# Mutational analysis of a minibinder against a YCII-related domain-containing protein

The target was a YCII-related domain-containing protein from Chitinibacteraceae, or possibly one domain of it.

Target sequence: MRYIVRFHDRPDTAALRHEVLAAHLAWLEQHRDQVLVAGSLWPEAAERAEGGLWIVEADSEAAIRDWMQTDPFWTCGLRASVEIFRWRKAFPERNVAV

Starting binder sequence: MKISISIYRFKKKDSPYYLQLIRVKKEKSDGKYSVDFFLFEQKEGDEEAVLLLKEKDDKLYSEEEAEKLFEEKKKYFKKVNIEIR

The two are predicted to dock like this:
């Protein structure tokens, strides 16, 4: 099943994010079979990321919530909240490199 | 399953960038671990990092072996950094 995972970050965490980023990216590589796409969310005028977005392949929302607990961005306290949605392509035959 | 992430950070020679050697250790059975290494490049204050290389093998390591391997990789990548711009 395909999911969108949207993170909202705590305020005033740019230094924390900088310190933890490489560990987070290594964690993402370890989970590349589940977290197919990952990126940071930047409000239009923002000078820093304020959240994150994943496209995930998983068996359930509960499974995602379980294994994401070891993500350095989660364990360091950067993420204030997470929203998880089932997701389907509007055009199932399209494949886009993102 | 337990995942442990360890970081070793060092300055890239003649550069505003630094390197981060990341060890990801996963317990596969009691007292035996898989160990993967990642080398990232990051500029101070930057919100992005670049994966330079990834090393993985199929061997399982004890806790002591995993620590010894990390020390050996720290020395190796510091030495290679002298040769990389």
């Amino acid at each position: 099943m395909r999911y969108i995972v949207r993170f909202h970050d705590r305020p005033d965490t740019a230094a924390l994010r900088h310190e933890v980023l490489a560990a987070h990216l290594a964690w993402l590589e370890q989970h590349r079979d589940q977290v197919l796409v990952a990126g940071s969310l930047w409000p239009e005028a923002a000078e820093r990321a304020e959240g994150g977005l994943w496209i995930v392949e998983a068996d359930s929302e509960a499974a995602i919530r379980d294994w994401m607990q070891t993500d350095p961005f989660w364990t360091c306290g950067l993420r204030a909240s997470v929203e998880i949605f089932r997701w389907r392509k509007a055009f199932p035959e399209r494949n886009v490199a993102v | 399953m337990k995942i442990s992430i360890s970081i070793y950070r060092f300055k890239k020679k003649d550069s505003p960038y630094y390197l981060q050697l990341i060890r990801v250790k996963k317990e596969k059975s009691d007292g035996k671990y898989s160990v993967d290494f990642f080398l990232f490049e990051q500029k101070e204050g930057d919100e992005e990092a670049v994966l330079l290389l990834k090393e993985k093998d199929d061997k399982l390591y004890s806790e002591e072996e995993a620590e010894k391997l990390f020390e050996e990789k720290k020395k190796y990548f510091k030495k290679v950094n002298i040769e990389i711009r």

All structures and outcomes described here were computed, and none was measured.

## 1. Variant I5R, I22Y, V24Y, D36E

The variant carrying I5R, I22Y, V24Y and D36E was predicted to be a far worse binder than the starting design. Originally, Ile5 on the binder's first strand lay against target Ala23, Trp27 and Pro72. On the second strand, Ile22 covered target Ala22, Ala23 and Ala26, while binder Val24 touched target Gln30, the hydrogen-bond partner of binder Asp36 on the third strand.

The variant could not be placed reliably on the target, so its contacts were unknown. A charge and two bulky rings probably suited this close, largely nonpolar fit poorly, although no mutation was tested alone. The starting sequence remained the working design.

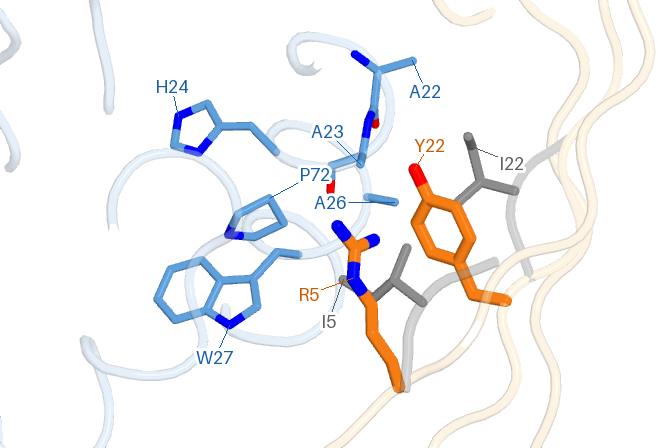
I5R and I22Y laid onto the earlier pose near target Ala22, Ala23, Ala26, Trp27 and Pro72, with old side chains in gray, new ones in orange and target residues in blue. Dashes in these pictures mark polar contacts in a single prediction; the text goes by what most predictions agree on, which may be fewer bonds.

## 2. Variant Y18I, E47D

For Y18I with E47D, the predicted outcome was a gain of affinity. Binder position 18, on the second strand, had no persistent target contact as either residue. In a binder loop, Asp47 did what Glu47 had done, forming a salt bridge and a backbone hydrogen bond with target Arg17 and resting against target Trp42. The shorter side chain preserved the complementary charge, but the contacts did not explain the gain. Both mutations were carried forward.

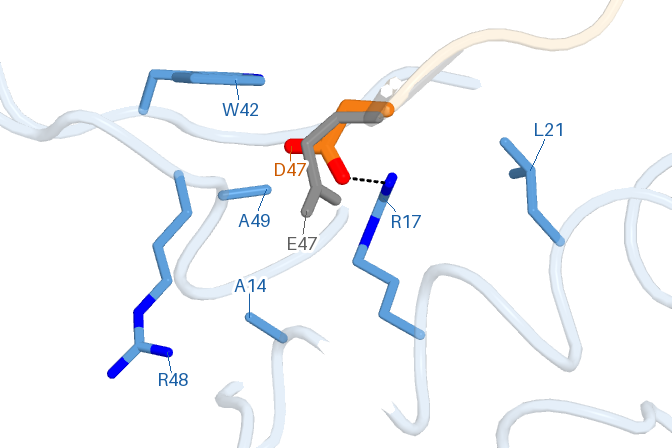
E47D with target Arg17, Leu21 and Trp42.

## 3. Variant I3M, F38Y

Together, I3M and F38Y pushed predicted binding upward. On the binder's first strand, Ile3 had only grazed target Trp27, His31 and Thr70, whereas the longer, flexible Met3 settled against His31. On the third strand, Tyr38 kept the phenylalanine's packing with target Ala26 and Glu29, and its contact with target Gln30 became a hydrogen bond, as an added hydroxyl permits. Either change could have contributed, and both entered the working design.

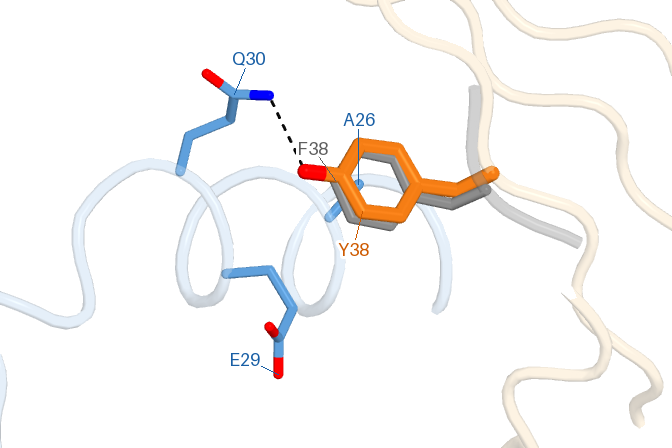
F38Y with target Ala26, Glu29 and Gln30.

## 4. Variant M3L, D47E, E63D, K73L

The variant combining M3L, D47E, E63D and K73L was modelled as a worse binder than the working design. Binder Leu3 only skimmed the target, losing the methionine's packing against target His31, while binder Glu47 kept the contacts with target Arg17 and Trp42. Positions 63 and 73, in the binder's helix, had no stable target contact before or after.

Elsewhere, binder Lys26 lost its hydrogen bond to target Gln30, and binder Lys54 gained packing with target Glu29. The shorter reach of leucine was a plausible but unisolated cause of the decline. The variant was discarded.

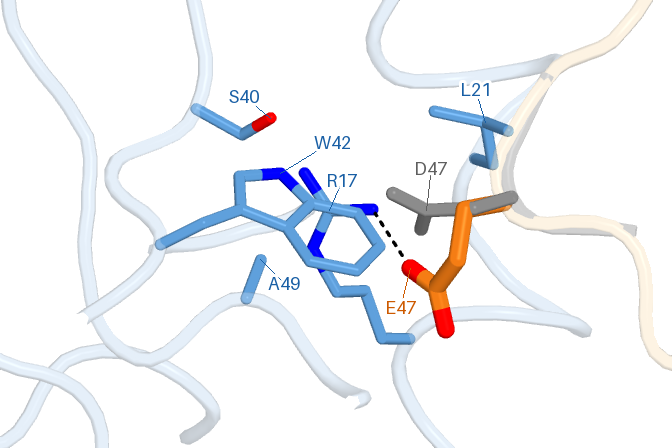
D47E with target Arg17, Leu21 and Trp42.

## 5. Variant M3Q, K26Q, D36N, Q42R

For M3Q, K26Q, D36N and Q42R, the predicted outcome was a large loss of affinity. Binder Lys26 and Asp36, on neighbouring strands, had both hydrogen-bonded to target Gln30, and neither neutral replacement did so. Binder Gln3 gave up the packing against target His31. On the third strand, Gln42 had lain against target His18 and bonded to its backbone, but Arg42 lay against target Leu21 instead.

Binder Ile5 also lost target Trp27 and Pro72, and binder Ile22 lost target Ala23. New packing against target Ala22 and Glu29 apparently did not compensate. Removing several polar anchors at once may have let the binder shift. None of the mutations was kept.

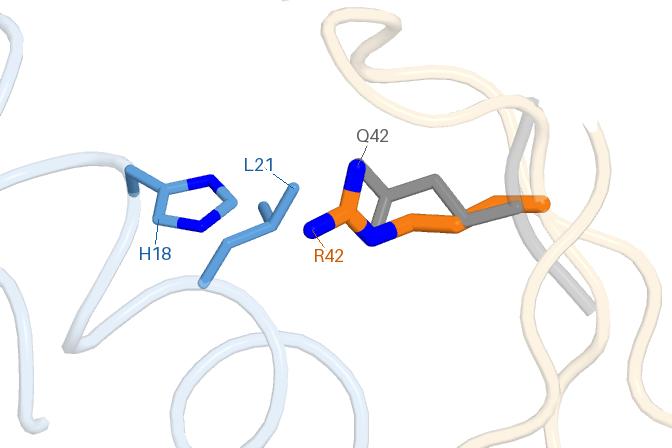
Q42R with target His18 and Leu21, the earlier binder laid onto the new pose.

## 6. Variant G45V, D47E

In effect, G45V with D47E left predicted binding where it was. Binder Val45 lacked the glycine's backbone hydrogen bond to target His18, but binder Glu44 formed one, suggesting that this loop could offer alternative backbone partners. Binder Glu47 stayed against target Trp42 and lost the salt bridge to target Arg17, with no evident net cost. The working design was unchanged.

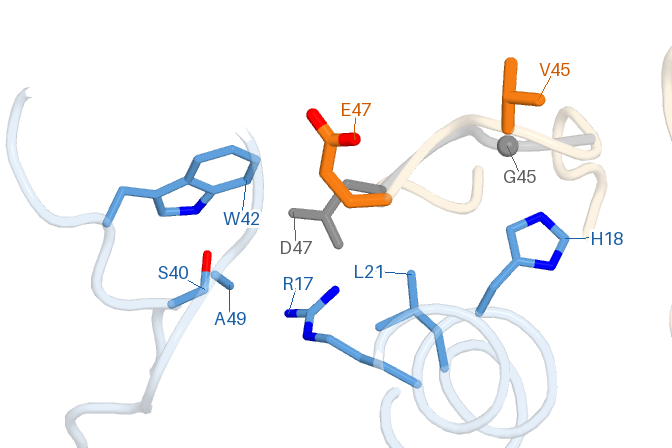
G45V and D47E with target Arg17, His18, Leu21 and Trp42.

## 7. Variant Q20S

The Q20S variant was predicted to bind the target better than the working design. On the binder's second strand, Gln20 had pressed against target Ala22, which the smaller serine hardly reached. Binder Arg9 exchanged a hydrogen bond to the backbone of target Glu19 for one to target His18, and binder Lys54 no longer sat near the like charge of target Arg32.

Because the mutation was made alone, the gain could be assigned to it. A smaller residue may have relieved crowding and allowed other side chains to settle more favorably. Q20S was retained.

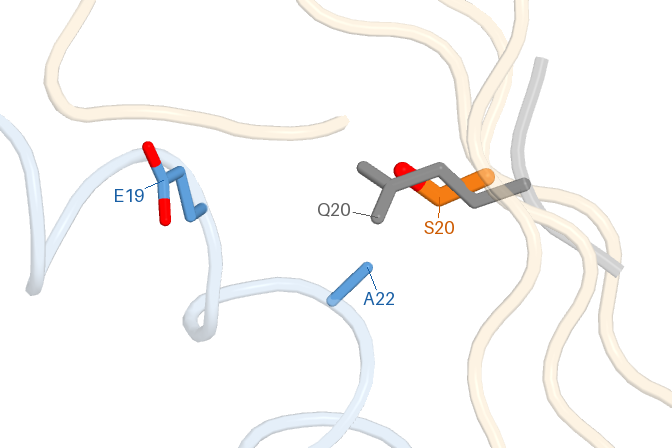
Q20S with target Glu19 and Ala22.

## 8. Variant F40Y

For F40Y, the computed outcome was essentially no change in affinity. At this position on the binder's third strand, either ring covered target Ala22, Leu25 and Ala26. The hydroxyl added no hydrogen bond to the target, consistent with a nonpolar patch that engages mainly the ring. The working design kept Phe40.

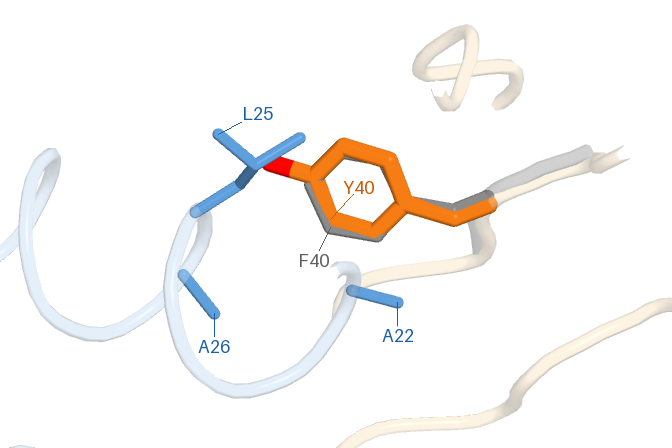
F40Y with target Ala22, Leu25 and Ala26.

## 9. Variant D46E

D46E moved predicted binding neither up nor down to any clear degree. Asp46, in the binder loop, made only glancing contact with target His18, and the longer glutamate did no more. The mutation was not adopted.

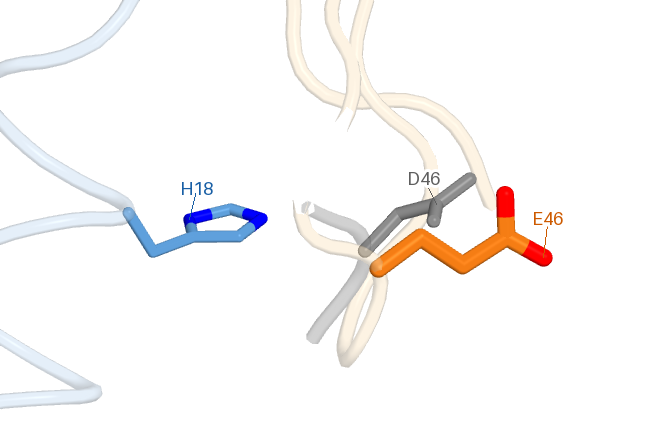
D46E with target His18.

## 10. Variant F40Y, I84N

The variant with F40Y and I84N was predicted to be about as good a binder as the working design. Binder Tyr40 kept the ring's contacts with target Ala22 and Leu25, though this time not Ala26. Position 84, near the binder's C terminus, had no lasting target contact as isoleucine or asparagine. Neither mutation was carried forward.

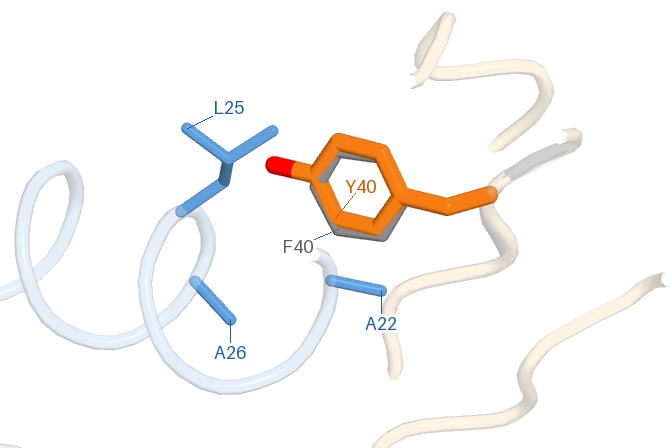
F40Y beside target Ala22, Leu25 and Ala26.

## 11. Variant D46S, K79A

For D46S with K79A, the prediction was little or no change in affinity. Binder Ser46 made a backbone hydrogen bond to target His18, which the aspartate had only brushed. Binder Gln42 also gained a hydrogen bond to that histidine, while binder Lys43 and Gly45 lost theirs, so the exchanges may have cancelled. Position 79, in the binder's helix, made no steady contact in either form. The variant was set aside.

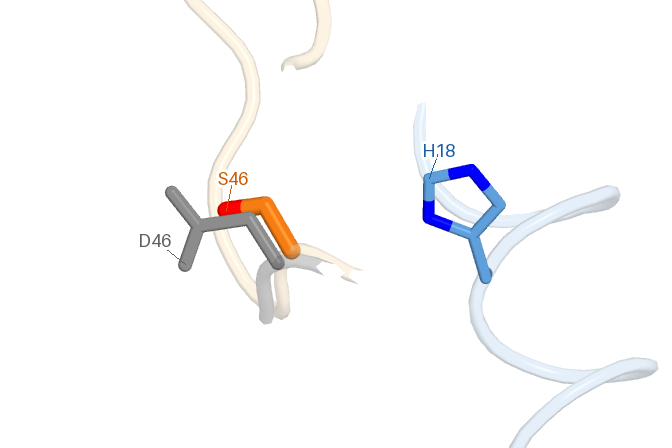
D46S with target His18.

## 12. Variant I7M, I22V, F40Y, E41A

Taken together, I7M, I22V, F40Y and E41A raised predicted binding. Met7, on the binder's first strand, met target Ala23 as isoleucine had, and the smaller binder Val22 still covered target Ala22, Ala23 and Ala26. Binder Tyr40 retained target Ala22 and Leu25 but not Ala26, and neighbouring position 41 had no stable contact before or after. Binder Asp47 traded its salt bridge with target Arg17 for a backbone hydrogen bond.

The sheet may have fitted the helical surface more comfortably, but the contacts gave no clear explanation. F40Y had been neutral alone, and the other mutations were not separated. All four joined the working design.

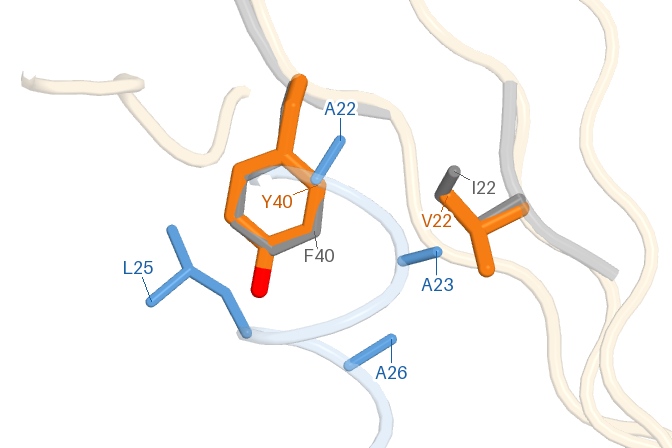
I22V and F40Y with target Ala22, Ala23, Leu25 and Ala26.

## 13. Variant K43G, E44D

The variant with K43G and E44D was modelled to bind about as well as the working design. In the binder loop, Gly43 preserved the lysine's backbone hydrogen bond to target His18, an interaction that requires no side chain. Either acid at binder position 44 scarcely touched that histidine. The mutations were not retained.

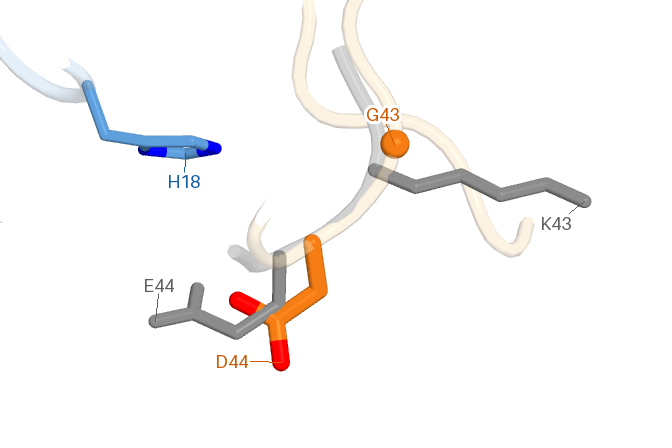
K43G and E44D with target His18.

## 14. Variant R9N, D36L, G45L, K54T

For R9N, D36L, G45L and K54T, the predicted outcome was a loss of affinity. Arg9, on the binder's first strand, had hydrogen-bonded to target His18 and lain along target Glu19, whereas the shorter asparagine bonded only to the Glu19 backbone. Nonpolar binder Leu36 lost the hydrogen bond to target Gln30, and binder Leu45 lost the backbone bond to target His18. On the fourth strand, Thr54 could not replace the lysine's salt bridge with target Glu29.

Binder Ile5 also lost target Pro72, although binder Asp47 regained its salt bridge. The combined loss of polar contacts probably accounted for the decline, and the variant was dropped.

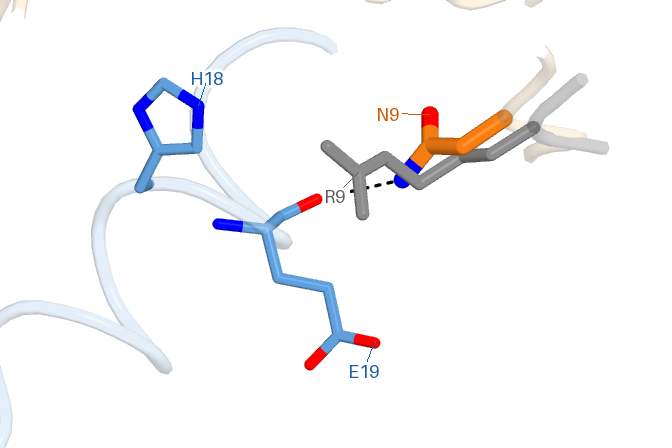
R9N with target His18 and Glu19.

## 15. Variant M3G, Y40I

M3G with Y40I drove predicted binding sharply downward. Binder Met3 had rested against target Gln30 and His31, and glycine held neither. Binder Ile40 still reached target Ala22 and Leu25, as tyrosine had. Among other shifts, binder Met7 lost target Ala23, binder Arg9 lost its packing with target Glu19, and binder Lys54 again approached target Arg32.

Glycine may have both emptied a contact site and destabilized the first strand, but loss of the aromatic ring could also have mattered. Neither mutation was kept.

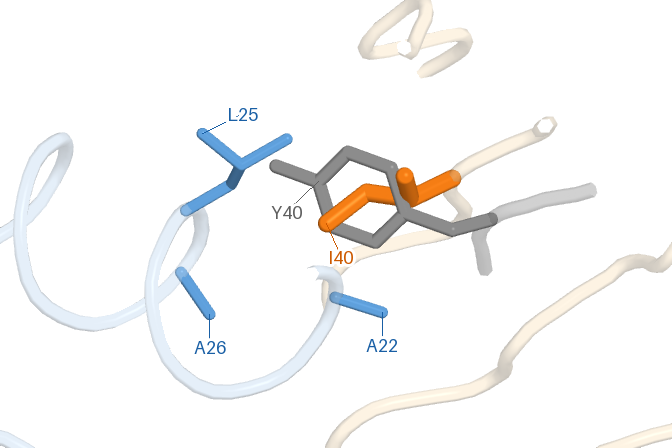
Y40I with target Ala22, Leu25 and Ala26.

## 16. Variant M7Q, K26R

The variant with M7Q and K26R was predicted to be roughly as good a binder as the working design. Binder Gln7 replaced the methionine's packing against target Ala23 with a hydrogen bond to the backbone of target Glu19, possibly an even trade. Binder Arg26, a long, positively charged donor like lysine, maintained the bond to target Gln30. The mutations were not adopted.

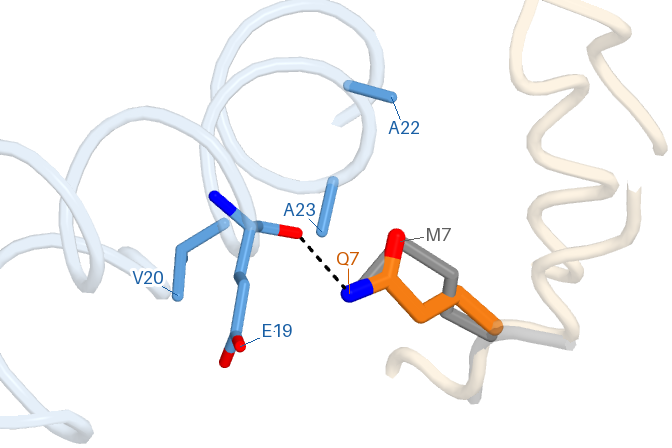
M7Q with target Glu19, Val20, Ala22 and Ala23.

## Final design

Variant 12 was the best design overall and was predicted to bind far better than the starting sequence. It carried I3M, I7M, Y18I, Q20S, I22V, F38Y, F40Y, E41A and E47D.

Final binder sequence: MKMSISMYRFKKKDSPYILSLVRVKKEKSDGKYSVDFYLYAQKEGDDEAVLLLKEKDDKLYSEEEAEKLFEEKKKYFKKVNIEIR

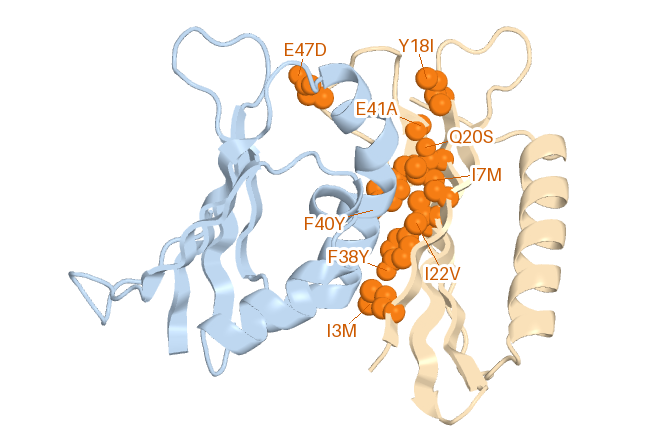
The final complex, with the target in pale blue, the binder in pale orange and side chains that differ from the start as orange spheres.

## What the predictions favored

The predictions favored a binder sheet with a nonpolar centre laid across the target's alanine-rich helical surface. Binder Ile5 covered target Ala23, Trp27 and Pro72, and a compact valine or isoleucine at binder position 22 covered the alanines. Phenylalanine and tyrosine served equally at binder position 40, over target Ala22 and Leu25, and binder position 7 appeared tolerant. A small serine at binder position 20 gave the only gain traced to a single mutation. Binder Met3, reaching target His31, and binder Tyr38, bonding to target Gln30, were favored as a pair.

Around this centre, the preferred design kept polar partners: binder Lys26 and Asp36 for target Gln30, binder Lys54 for target Glu29, and binder Arg9 and Gln42 for target His18. The binder loop placed Asp47 against target Arg17 and Trp42, and it tolerated substitutions at positions 43 to 46, probably because it held target His18 through its backbone.

The changes to avoid were all seen in combinations, so their individual costs remained uncertain. They were adding charge or bulk at binder positions 5, 22 and 24, replacing binder Met3 with leucine, glutamine or glycine, and removing several of the surrounding polar contacts at once.